# Reading an antibody interface with a Klebsiella winged helix protein

Our starting design is an antibody Fv whose VH and VL loops rest on helices and a connecting loop of a winged helix-turn-helix domain-containing protein from Klebsiella. Every structure and outcome here is computed, and none is measured in an assay.

Target sequence: SIKNNWLSNFTLYKFDAIIKRANLNREEYTMSVPTYDNFIEPVLRVLQQSPTGVAAKEVYEGAANLLHLDDSQRNELIPSGQPVYKNRAGWAHDRLKRAGLSQSLSRGKWCLTEAGFNWLKQHPFPLSKAQVDHLAFDFINVRLTTPTDAVVLDDDGASNHADDLPPPIRLRTG

Starting design: VH: QVQLQESGPGLVKPSQTLSLTCSFSGFSLSEALVRVGWIRQPSGKGLEWLAHISWIGEKAYNPSLKSRLTISKDTSKNQVSLKITSVTAADTAVYFCAHVDILNPSRSYWGQGTLVTVSS VL: DIQMTQSTSSLSASVGDRVTITCRASQSIIYYLNWYQQKPGKAVKLLIYYADNLQSGVPSRFSGSGSGTDYTLTISSLQQEDFATYFCQQNFDYPFTFGQGTKLEIK

Structure prediction before any mutation:
């Protein structure tokens, strides 16, 4: 199936501004990185393989490999200097945490919850578009139950939540 | 088609280092999102998992043997190696390498195994 | 370490029989259970992964079930080529331990 460019109008609106800002150089966007909803299943697949936890670095690289990202896509940066694909994997993980399927065990170490394991047993891969959209978009306004998970941008798995929800009050000033 | 072949010394003297190589085809560690690992089986006994290395180079070892084990990969040669230091007769076994495909778990395969005997 | 127990070390059966082999983990492994077949002179063959998923190329007479700590492998109608040793393995937490094996013998 064609996995790339599965975008809802809602998703296109929210990510369109970010994508346009990231494309400051014509050579940098000959093929754009998929939006974060396309990272939902890749992130889940990597987490499923490491039930006691996995480094965020492994999730970024596993998701990139599962999506067949080329060198140009892996080198595309958001304005803050973070690679777009790492940022998108981070947003997918944030949504999975809000859905109750995943958690951060510690800084840069991600793991499915019990609910996440049970959900995956009941919903085998590949996920339908409806299932992906549900996880990606229906939990945006759910507050994270572990403030430390949302307090500090993880240098291996951090994402910018400024457009969706403010960071918890515990974030340190620069 | 995925294939794995173990090679090793056959005979090793006590206190020496045992070196094993798994050569494989039909996948690449850099492109296939896999783990390659080592399992051993002493004669007439059960299977013991030793170690694995992942597509991004993350390693895991059996804790009871960790101080003696080193796993490494050579992606350009499609090889994974295992070293076991300070061997004793207890290390006599058939050694298998095995592949797990993270993208398609249904495509996991083992090599035929190679016998290593530790004898003075 | 998570201990994997196959309480039956040897089982005798005839062609056509329904055979079940059990495996118990010392703690919950949440479906992270594989079944393997081993025959002398042949590579070890994965039969079942994630408790109940059939490996590619494995006959449909093989099936797996279970959850938590208790898992079973079932052969619905035993064939001549099924006489082998069967191992369970958990891949939930390191080290990935195996059961002791169950040898399935003709008769």
């Amino acid at each position: 199936s064609i996995k790339n460019n599965w975008l809802s109008n809602f998703t296109l609106y929210k990510f369109d501004a970010i994508i346009k800002r990231a494309n400051l150089n014509r050579e940098e966007y000959t093929m754009s990185v998929p939006t974060y909803d396309n990272f939902i299943e890749p992130v889940l697949r990597v987490l499923q393989q490491s039930p006691t936890g996995v480094a965020a670095k492994e999730v970024y690289e596993g998701a990139a490999n599962l999506l067949h990202l080329d060198d140009s896509q892996r080198n595309e940066l958001i304005p803050s200097g973070q690679p777009v694909y790492k940022n998108r994997a981070g947003w997918a993980h944030d949504r999975l945490k809000r859905a109750g399927l995943s958690q951060s065990l510690s800084r840069g170490k991600w793991c499915l919850t019990e609910a996440g394991f049970n959900w995956l047993k009941q919903h085998p891969f590949p996920l339908s578009k409806a299932q992906v959209d549900h996880l990606a978009f229906d939990f945006i306004n759910v507050r994270l139950t572990t403030p430390t998970d949302a307090v500090v941008l993880d240098d291996d798995g951090a994402s910018n939540h400024a457009d969706d929800l403010p960071p918890p009050i515990r974030l340190r000033t620069g | 088609q995925v294939q794995l072949q173990e090679s090793g010394p056959g005979l090793v003297k006590p206190s020496q280092t045992l070196s094993l190589t798994c050569s494989f085809s039909g996948f690449s560690l850099s492109e296939a999102l896999v783990r390659v690992g080592w399992i051993r089986q002493p004669s007439g006994k059960g299977l013991e998992w030793l170690a694995h290395i992942s597509w991004i180079g993350e390693k895991a070892y059996n804790p009871s043997l960790k101080s003696r084990l080193t796993i490494s990969k050579d992606t350009s040669k499609n090889q994974v190696s295992l070293k076991i230091t300070s061997v004793t007769a207890a290390d006599t076994a058939v050694y298998f390498c095995a592949h797990v495909d993270i993208l398609n778990p249904s495509r996991s395969y083992w090599g035929q195994g190679t016998l290593v005997t530790v004898s003075s | 370490d998570i201990q994997m127990t196959q309480s039956t070390s040897s089982l005798s059966a005839s062609v056509g029989d329904r055979v079940t082999i059990t495996c118990r983990a010392s703690q919950s492994i949440i479906y992270y259970l594989n079944w393997y077949q081993q025959k002398p002179g042949k590579a070890v063959k994965l039969l079942i992964y994630y408790a109940d998923n059939l490996q590619s190329g494995v006959p449909s007479r093989f099936s797996g079930s279970g959850s938590g700590t208790d898992y079973t492998l079932t052969i619905s109608s035993l064939q001549q080529e099924d006489f082998a040793t069967y191992f369970c393995q958990q891949n939930f937490d390191y080290p990935f331990t195996f059961g002791q094996g169950t040898k399935l013998e003709i008769k």

Numbering runs sequentially along each chain, without an antibody scheme. Binder residues are marked VH or VL, and all others belong to the target.

VH Leu33, Trp55 and Ile56 lie along the helix running from target Glu58 to Leu66, while VH Arg35 hydrogen-bonds to target Gln49 and Ser50. VL Tyr31, Tyr32 and Tyr50 gather around target Gln48, Phe117 and Lys121, and VL Asp52 forms a salt bridge with that lysine. We compare each mutant with the best design so far, the working design.

## VH Leu33Thr and VH Asp101Ser

VH Leu33, in CDR-H1, rests against target Leu66. VH Asp101, in CDR-H3, has no lasting contact. Does this pair leave predicted affinity intact?

Prediction: Affinity actually increases, and both substitutions carry forward.

The Fv shifts, the threonine only grazes target Gln49 and Leu66, and the serine finds no steady partner. These contacts do not explain the gain.

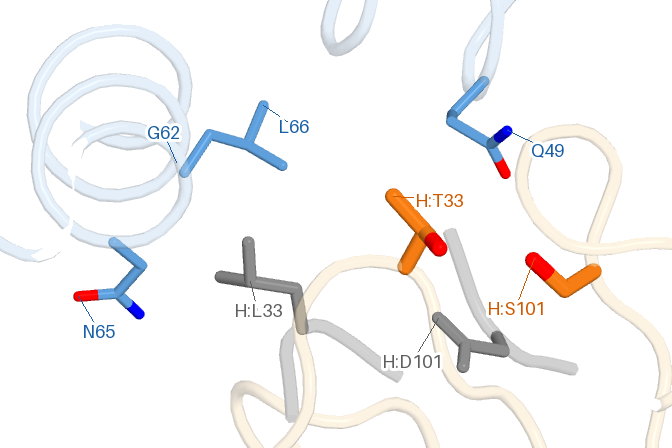
VH Leu33Thr and Asp101Ser with target Gln49, Gly62, Asn65 and Leu66, showing old side chains in gray, new ones in orange and target residues in blue. Dashes in these pictures mark polar contacts in a single prediction; the text goes by what most predictions agree on, which may be fewer bonds.

## VH Asn104Met and VL Phe92Leu

VH Asn104, in CDR-H3, makes no consistent contact, while VL Phe92, in CDR-L3, covers target Pro51 and Thr52. What would you expect these substitutions to do to binding strength?

Prediction: Probably weaken it, so the working design stays.

The leucine keeps target Pro51 but loses Thr52, and the methionine engages nothing. As the Fv moves, VH Arg35 trades its bond to the target Gln49 backbone for a salt bridge with target Glu58. Either substitution could be responsible.

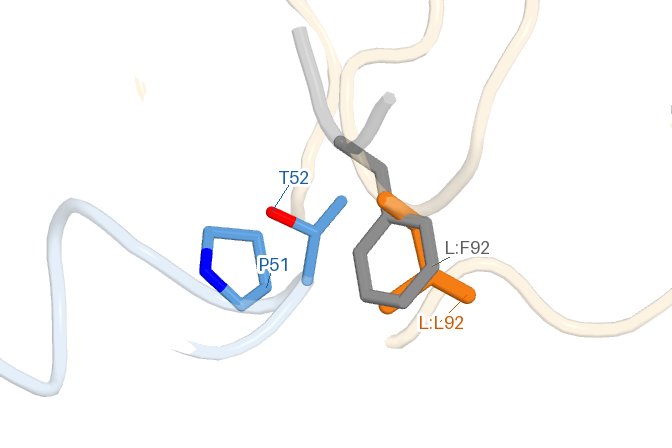
VL Phe92Leu beside target Pro51 and Thr52.

## VL Tyr31Gln

In the working design, VL Tyr31 of CDR-L1 hydrogen-bonds to target Asn118 and leans on Lys121. Does glutamine compromise modelled binding?

Prediction: Yes, severely. We keep the tyrosine.

No reliable placement of the Fv emerges. Glutamine can form hydrogen bonds, but it probably lacks the reach and broad surface to serve both target residues.

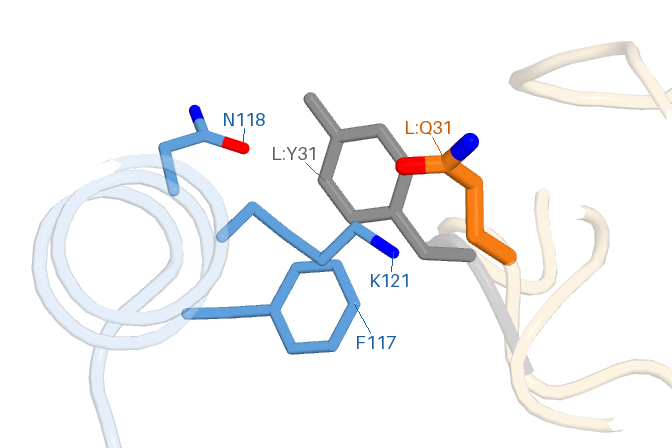
VL Tyr31Gln with target Phe117, Asn118 and Lys121.

## VL Tyr32Phe and VL Phe92Leu

VL Tyr32, also in CDR-L1, nestles among target Gln48, Pro51 and Phe117 and hydrogen-bonds to the Gln48 backbone. VL Phe92 covers target Pro51 and Thr52. Is this mutant expected to bind worse than the working design?

Prediction: Yes, far worse, and it is set aside.

In a shifted pose, the new phenylalanine loses target Gln48 and the leucine loses Thr52. A wholly nonpolar side chain may suit VL position 32 poorly, though the pairing prevents us from assigning blame.

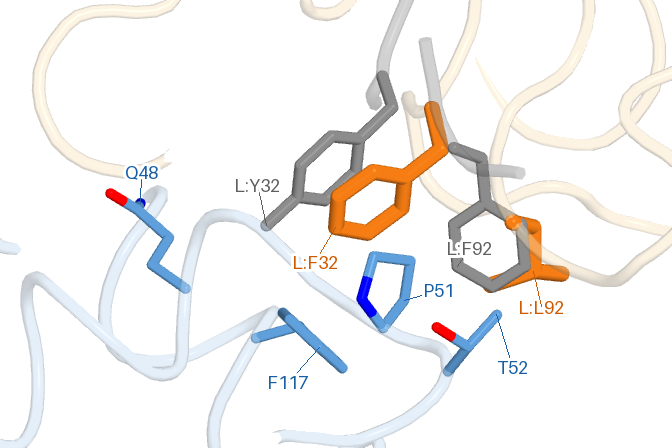
VL Tyr32Phe and Phe92Leu with target Gln48, Pro51, Thr52 and Phe117.

## VL Tyr32Asn and VL Asp93Glu

VL Tyr32 again starts among target Gln48, Pro51 and Phe117, and VL Asp93, in CDR-L3, touches target Thr52. Do these substitutions leave computed affinity intact?

Prediction: Yes, affinity is about the same. The working design stays.

The asparagine retains only target Pro51, and the glutamate just brushes Thr52. The Fv resettles, with VH Arg35 and Trp55 both bonding to target Glu58, which may offset the losses. Those bonds also appear in the weaker mutant carrying VH Asn104Met, so they guarantee nothing.

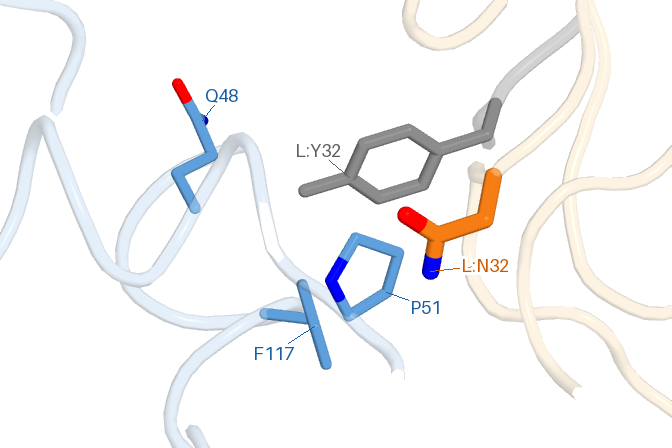
VL Tyr32Asn with target Gln48, Pro51 and Phe117.

## VL Tyr32Leu

Now VL Tyr32 changes alone, giving up the ring that meets target Gln48, Pro51 and Phe117 for a branched hydrocarbon. What, if anything, would you expect to happen to binding?

Prediction: It probably weakens greatly, so tyrosine remains.

The complex cannot be modelled with confidence. Leucine offers neither a flat ring nor a polar tip, which suggests that hydrophobicity alone is insufficient here.

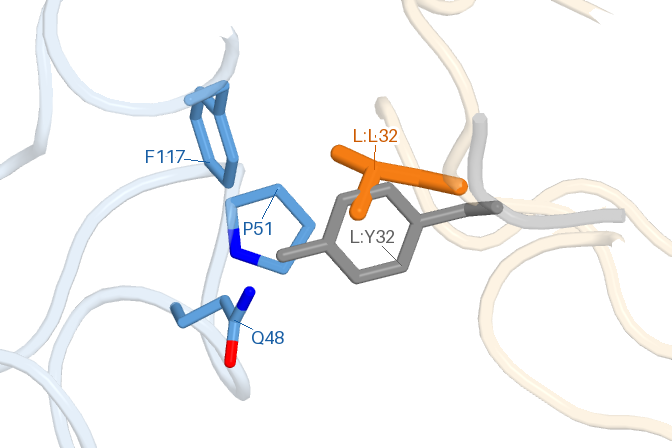
VL Tyr32Leu with target Gln48, Pro51 and Phe117.

## VL Tyr31Phe and VL Tyr32Phe

These tyrosines hydrogen-bond to target Asn118 and the Gln48 backbone, respectively. Phenylalanines keep both rings and remove both hydroxyls. Does that compromise predicted binding?

Prediction: Yes, by a wide margin. Neither substitution is kept.

Again there is no dependable pose to inspect. Since only the hydroxyls differ, at least one probably helps anchor CDR-L1 against the target's polar groups.

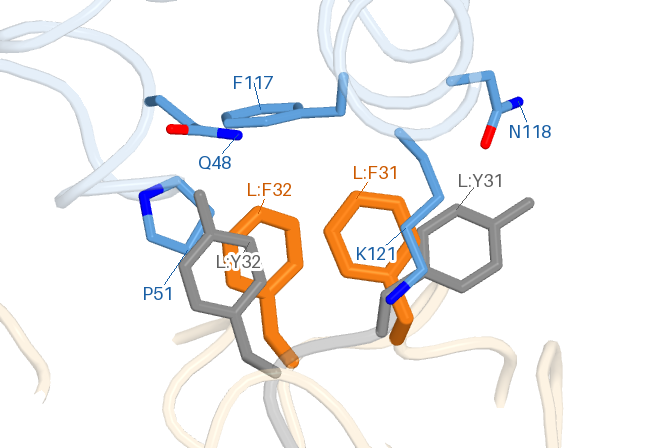
VL Tyr31Phe and Tyr32Phe with target Gln48, Pro51, Phe117, Asn118 and Lys121.

## VH Thr33Leu

VH Thr33 only skims target Gln49 and Leu66. This substitution restores the starting leucine while retaining VH Ser101. Is the mutant expected to bind worse than the working design?

Prediction: No, it is better, and it becomes the working design.

The Fv shifts, and leucine now sits against target Val46 and Gln49, with its backbone bonded to Gln49. Its larger nonpolar surface probably fits this patch better than threonine does. Notice that only VH Asp101Ser now separates us from the start, so that substitution is favorable by itself, perhaps through an effect on loop shape.

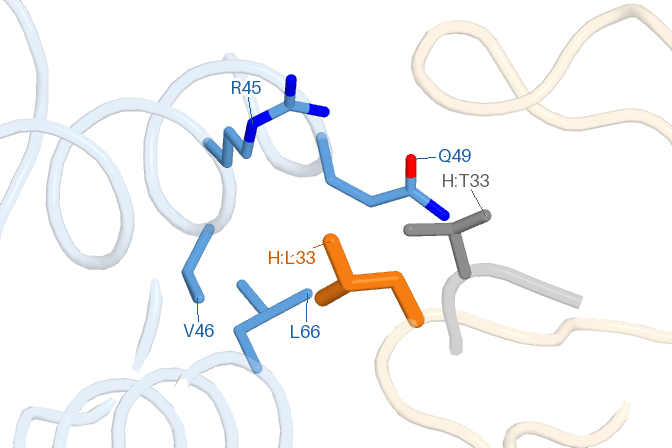
VH Thr33Leu with target Arg45, Val46, Gln49 and Leu66.

## VH Leu103Tyr and VL Ile30Gly

VH Leu103, in CDR-H3, now lies against target Arg45, and VL Ile30, in CDR-L1, against target Phe117. Does this pair leave modelled affinity intact?

Prediction: No, affinity drops sharply. We keep neither.

The tyrosine meets target Gln48 in place of Arg45, and the glycine makes no lasting contact. Uncovering hydrophobic Phe117 is a plausible cost, but the bulkier tyrosine may also contribute.

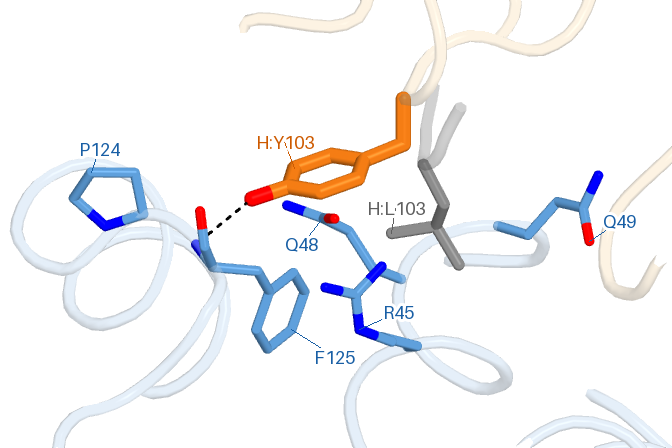
VH Leu103Tyr with target Arg45, Gln48, Gln49, Pro124 and Phe125.

## VH Ser30Glu and VH Leu33Tyr

In CDR-H1, VH Ser30 makes a backbone hydrogen bond to target Asn65, while VH Leu33 fits against target Val46 and Gln49. What would you expect two larger residues to do to binding strength?

Prediction: Probably weaken it. The working design is unchanged.

The glutamate has no steady partner, and the tyrosine touches target Arg45 and Gln49 but leaves Val46. With the Fv displaced, VH Ala32 loses target Leu66 and VH Arg35 loses its bond to target Ser50. The added bulk may keep the loop from seating closely.

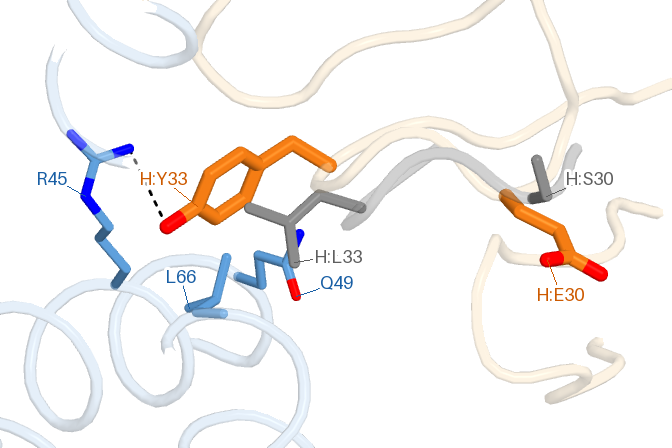
VH Leu33Tyr and Ser30Glu with target Arg45, Gln49 and Leu66, the old binder superimposed on the new pose.

## VH Leu33Arg and VL Tyr32His

VH Leu33 contacts target Val46 and Gln49, and VL Tyr32 contacts target Gln48, Pro51 and Phe117. Does replacing both compromise computed binding?

Prediction: Yes, greatly, and the mutant is dropped.

No trustworthy pose results. Arginine might be repelled by target Arg45, and histidine might fit its site poorly, but we cannot separate these possibilities.

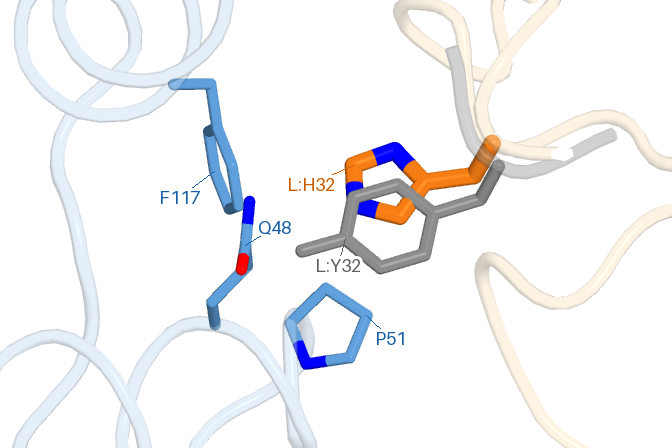
VL Tyr32His with target Gln48, Pro51 and Phe117, the mutant superimposed on the earlier design's pose.

## VH Leu103Phe and VL Phe92Leu

VH Leu103 rests on target Arg45, and VL Phe92 on target Pro51 and Thr52. Is this mutant expected to bind worse than the working design?

Prediction: No, they are comparable, and the working design stays.

The phenylalanine lies against target Gln48 and Gln49, while the leucine again holds only Pro51. The new packing may balance the losses, which include the bond from VL Tyr31 to target Asn118. In this combination, at least, both substitutions are tolerated.

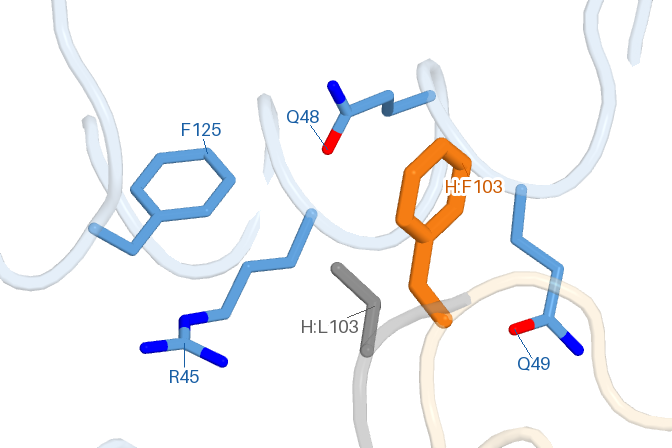
VH Leu103Phe with target Arg45, Gln48, Gln49 and Phe125.

## VH Ile102Gly and VH Asn104His

In CDR-H3, VH Ile102 only grazes target Gln48 and Gln49, and VH Asn104 scarcely reaches target Leu12. Do these substitutions leave predicted affinity intact?

Prediction: Affinity actually rises, and both join the working design.

Each new residue merely brushes target Gln49, so look at their neighbors. As the Fv shifts, VH Leu103 gains a backbone hydrogen bond to target Arg45 and VH Pro105 settles on target Gln48, although VH Leu33 loses its backbone bond. Glycine's flexibility may let the loop fit more closely, but the credit belongs to the pair.

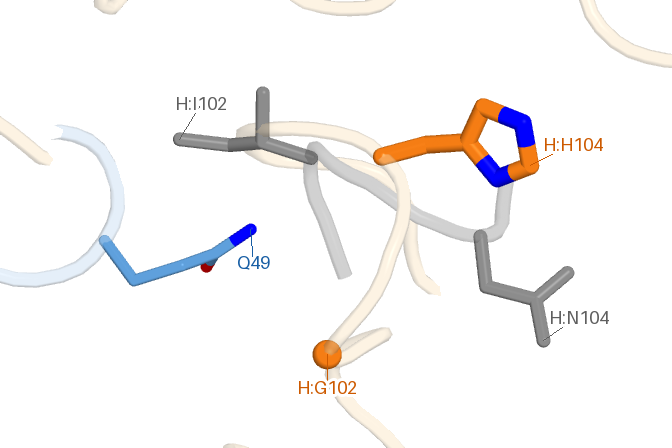
VH Ile102Gly and Asn104His with target Gln49, the old binder superimposed on the new pose.

## VH Glu58His

VH Glu58, in CDR-H2, sits near another negative charge, target Glu58, which happens to share its number. What would you expect histidine to do to binding strength?

Prediction: Probably nothing, so the glutamate stays.

Histidine replaces the like-charge pairing with a hydrogen bond, while VL Ile30 loses a contact with target Glu114. The changes may cancel, or water may already screen the repulsion.

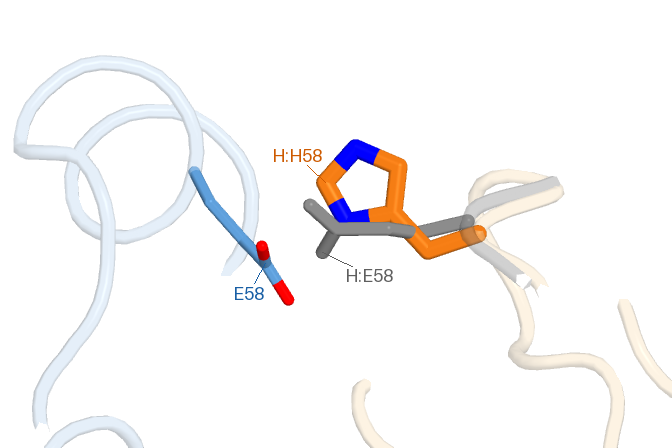
VH Glu58His beside target Glu58.

## VH Ser101Asp and VH Gly102Asn

Both small CDR-H3 residues lightly touch target Gln49. Does replacing them compromise modelled binding?

Prediction: Yes, it does. We retain serine and glycine.

The asparagine presses against target Gln49, the aspartate has no stable contact, and VH Pro105 loses target Gln48. Other contacts return, so the loop may be reverting to an earlier arrangement. This agrees with the preference for VH Ser101, though it isolates neither substitution.

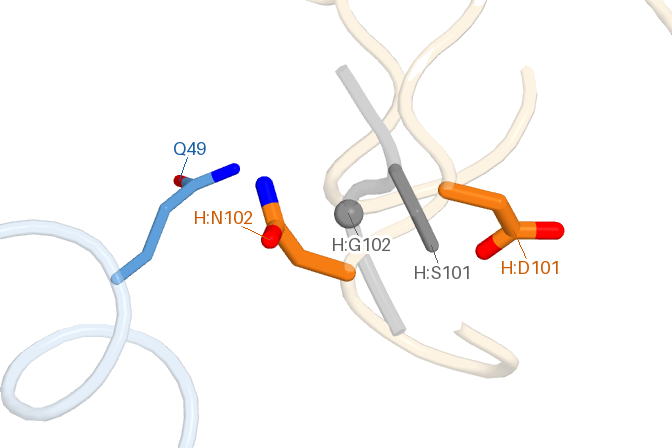
VH Gly102Asn and Ser101Asp beside target Gln49.

## The resulting design

The best design overall carries VH Asp101Ser, Ile102Gly and Asn104His. It is predicted to bind far better than the start, with a confidently modelled interface.

Final design: VH: QVQLQESGPGLVKPSQTLSLTCSFSGFSLSEALVRVGWIRQPSGKGLEWLAHISWIGEKAYNPSLKSRLTISKDTSKNQVSLKITSVTAADTAVYFCAHVSGLHPSRSYWGQGTLVTVSS VL: DIQMTQSTSSLSASVGDRVTITCRASQSIIYYLNWYQQKPGKAVKLLIYYADNLQSGVPSRFSGSGSGTDYTLTISSLQQEDFATYFCQQNFDYPFTFGQGTKLEIK

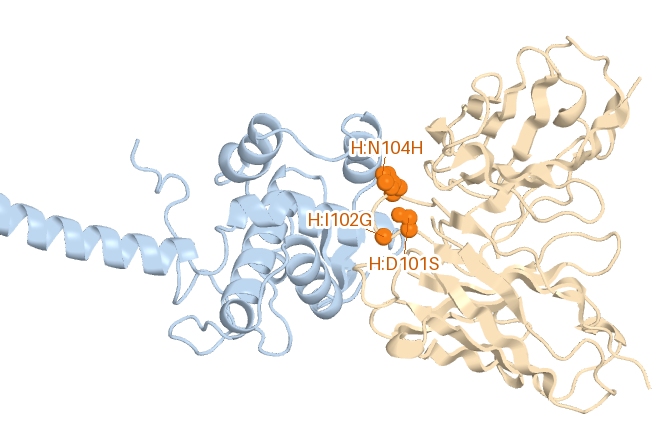
The whole final complex, with the target pale blue, the binder pale orange and side chains that differ from the start as orange spheres.

## What does this target want from a binder?

On VL, the predictions favor tyrosines at positions 31 and 32, combining ring packing with hydrogen bonds to target Asn118 and Gln48. Glutamine at VL 31, leucine at VL 32 and removal of both hydroxyls are changes to avoid, although asparagine at VL 32 is tolerated alongside VL Asp93Glu. VL Ile30 and Phe92 supply nonpolar cover for target Phe117 and Pro51, but neither is tested alone.

On VH, the predictions favor leucine at position 33, against target Arg45, Val46 and Gln49. Threonine does less well, as do paired mutants containing tyrosine or arginine there. VH Arg35 and Trp55 and VL Tyr50 and Asp52 also carry the modelled interface, though none is varied.

In CDR-H3, the predictions favor serine over aspartate at VH 101, and glycine at VH 102 together with histidine at VH 104. These residues hardly touch the target, and their likely role is to let their neighbors lie against the helix bearing target Arg45 and Gln48.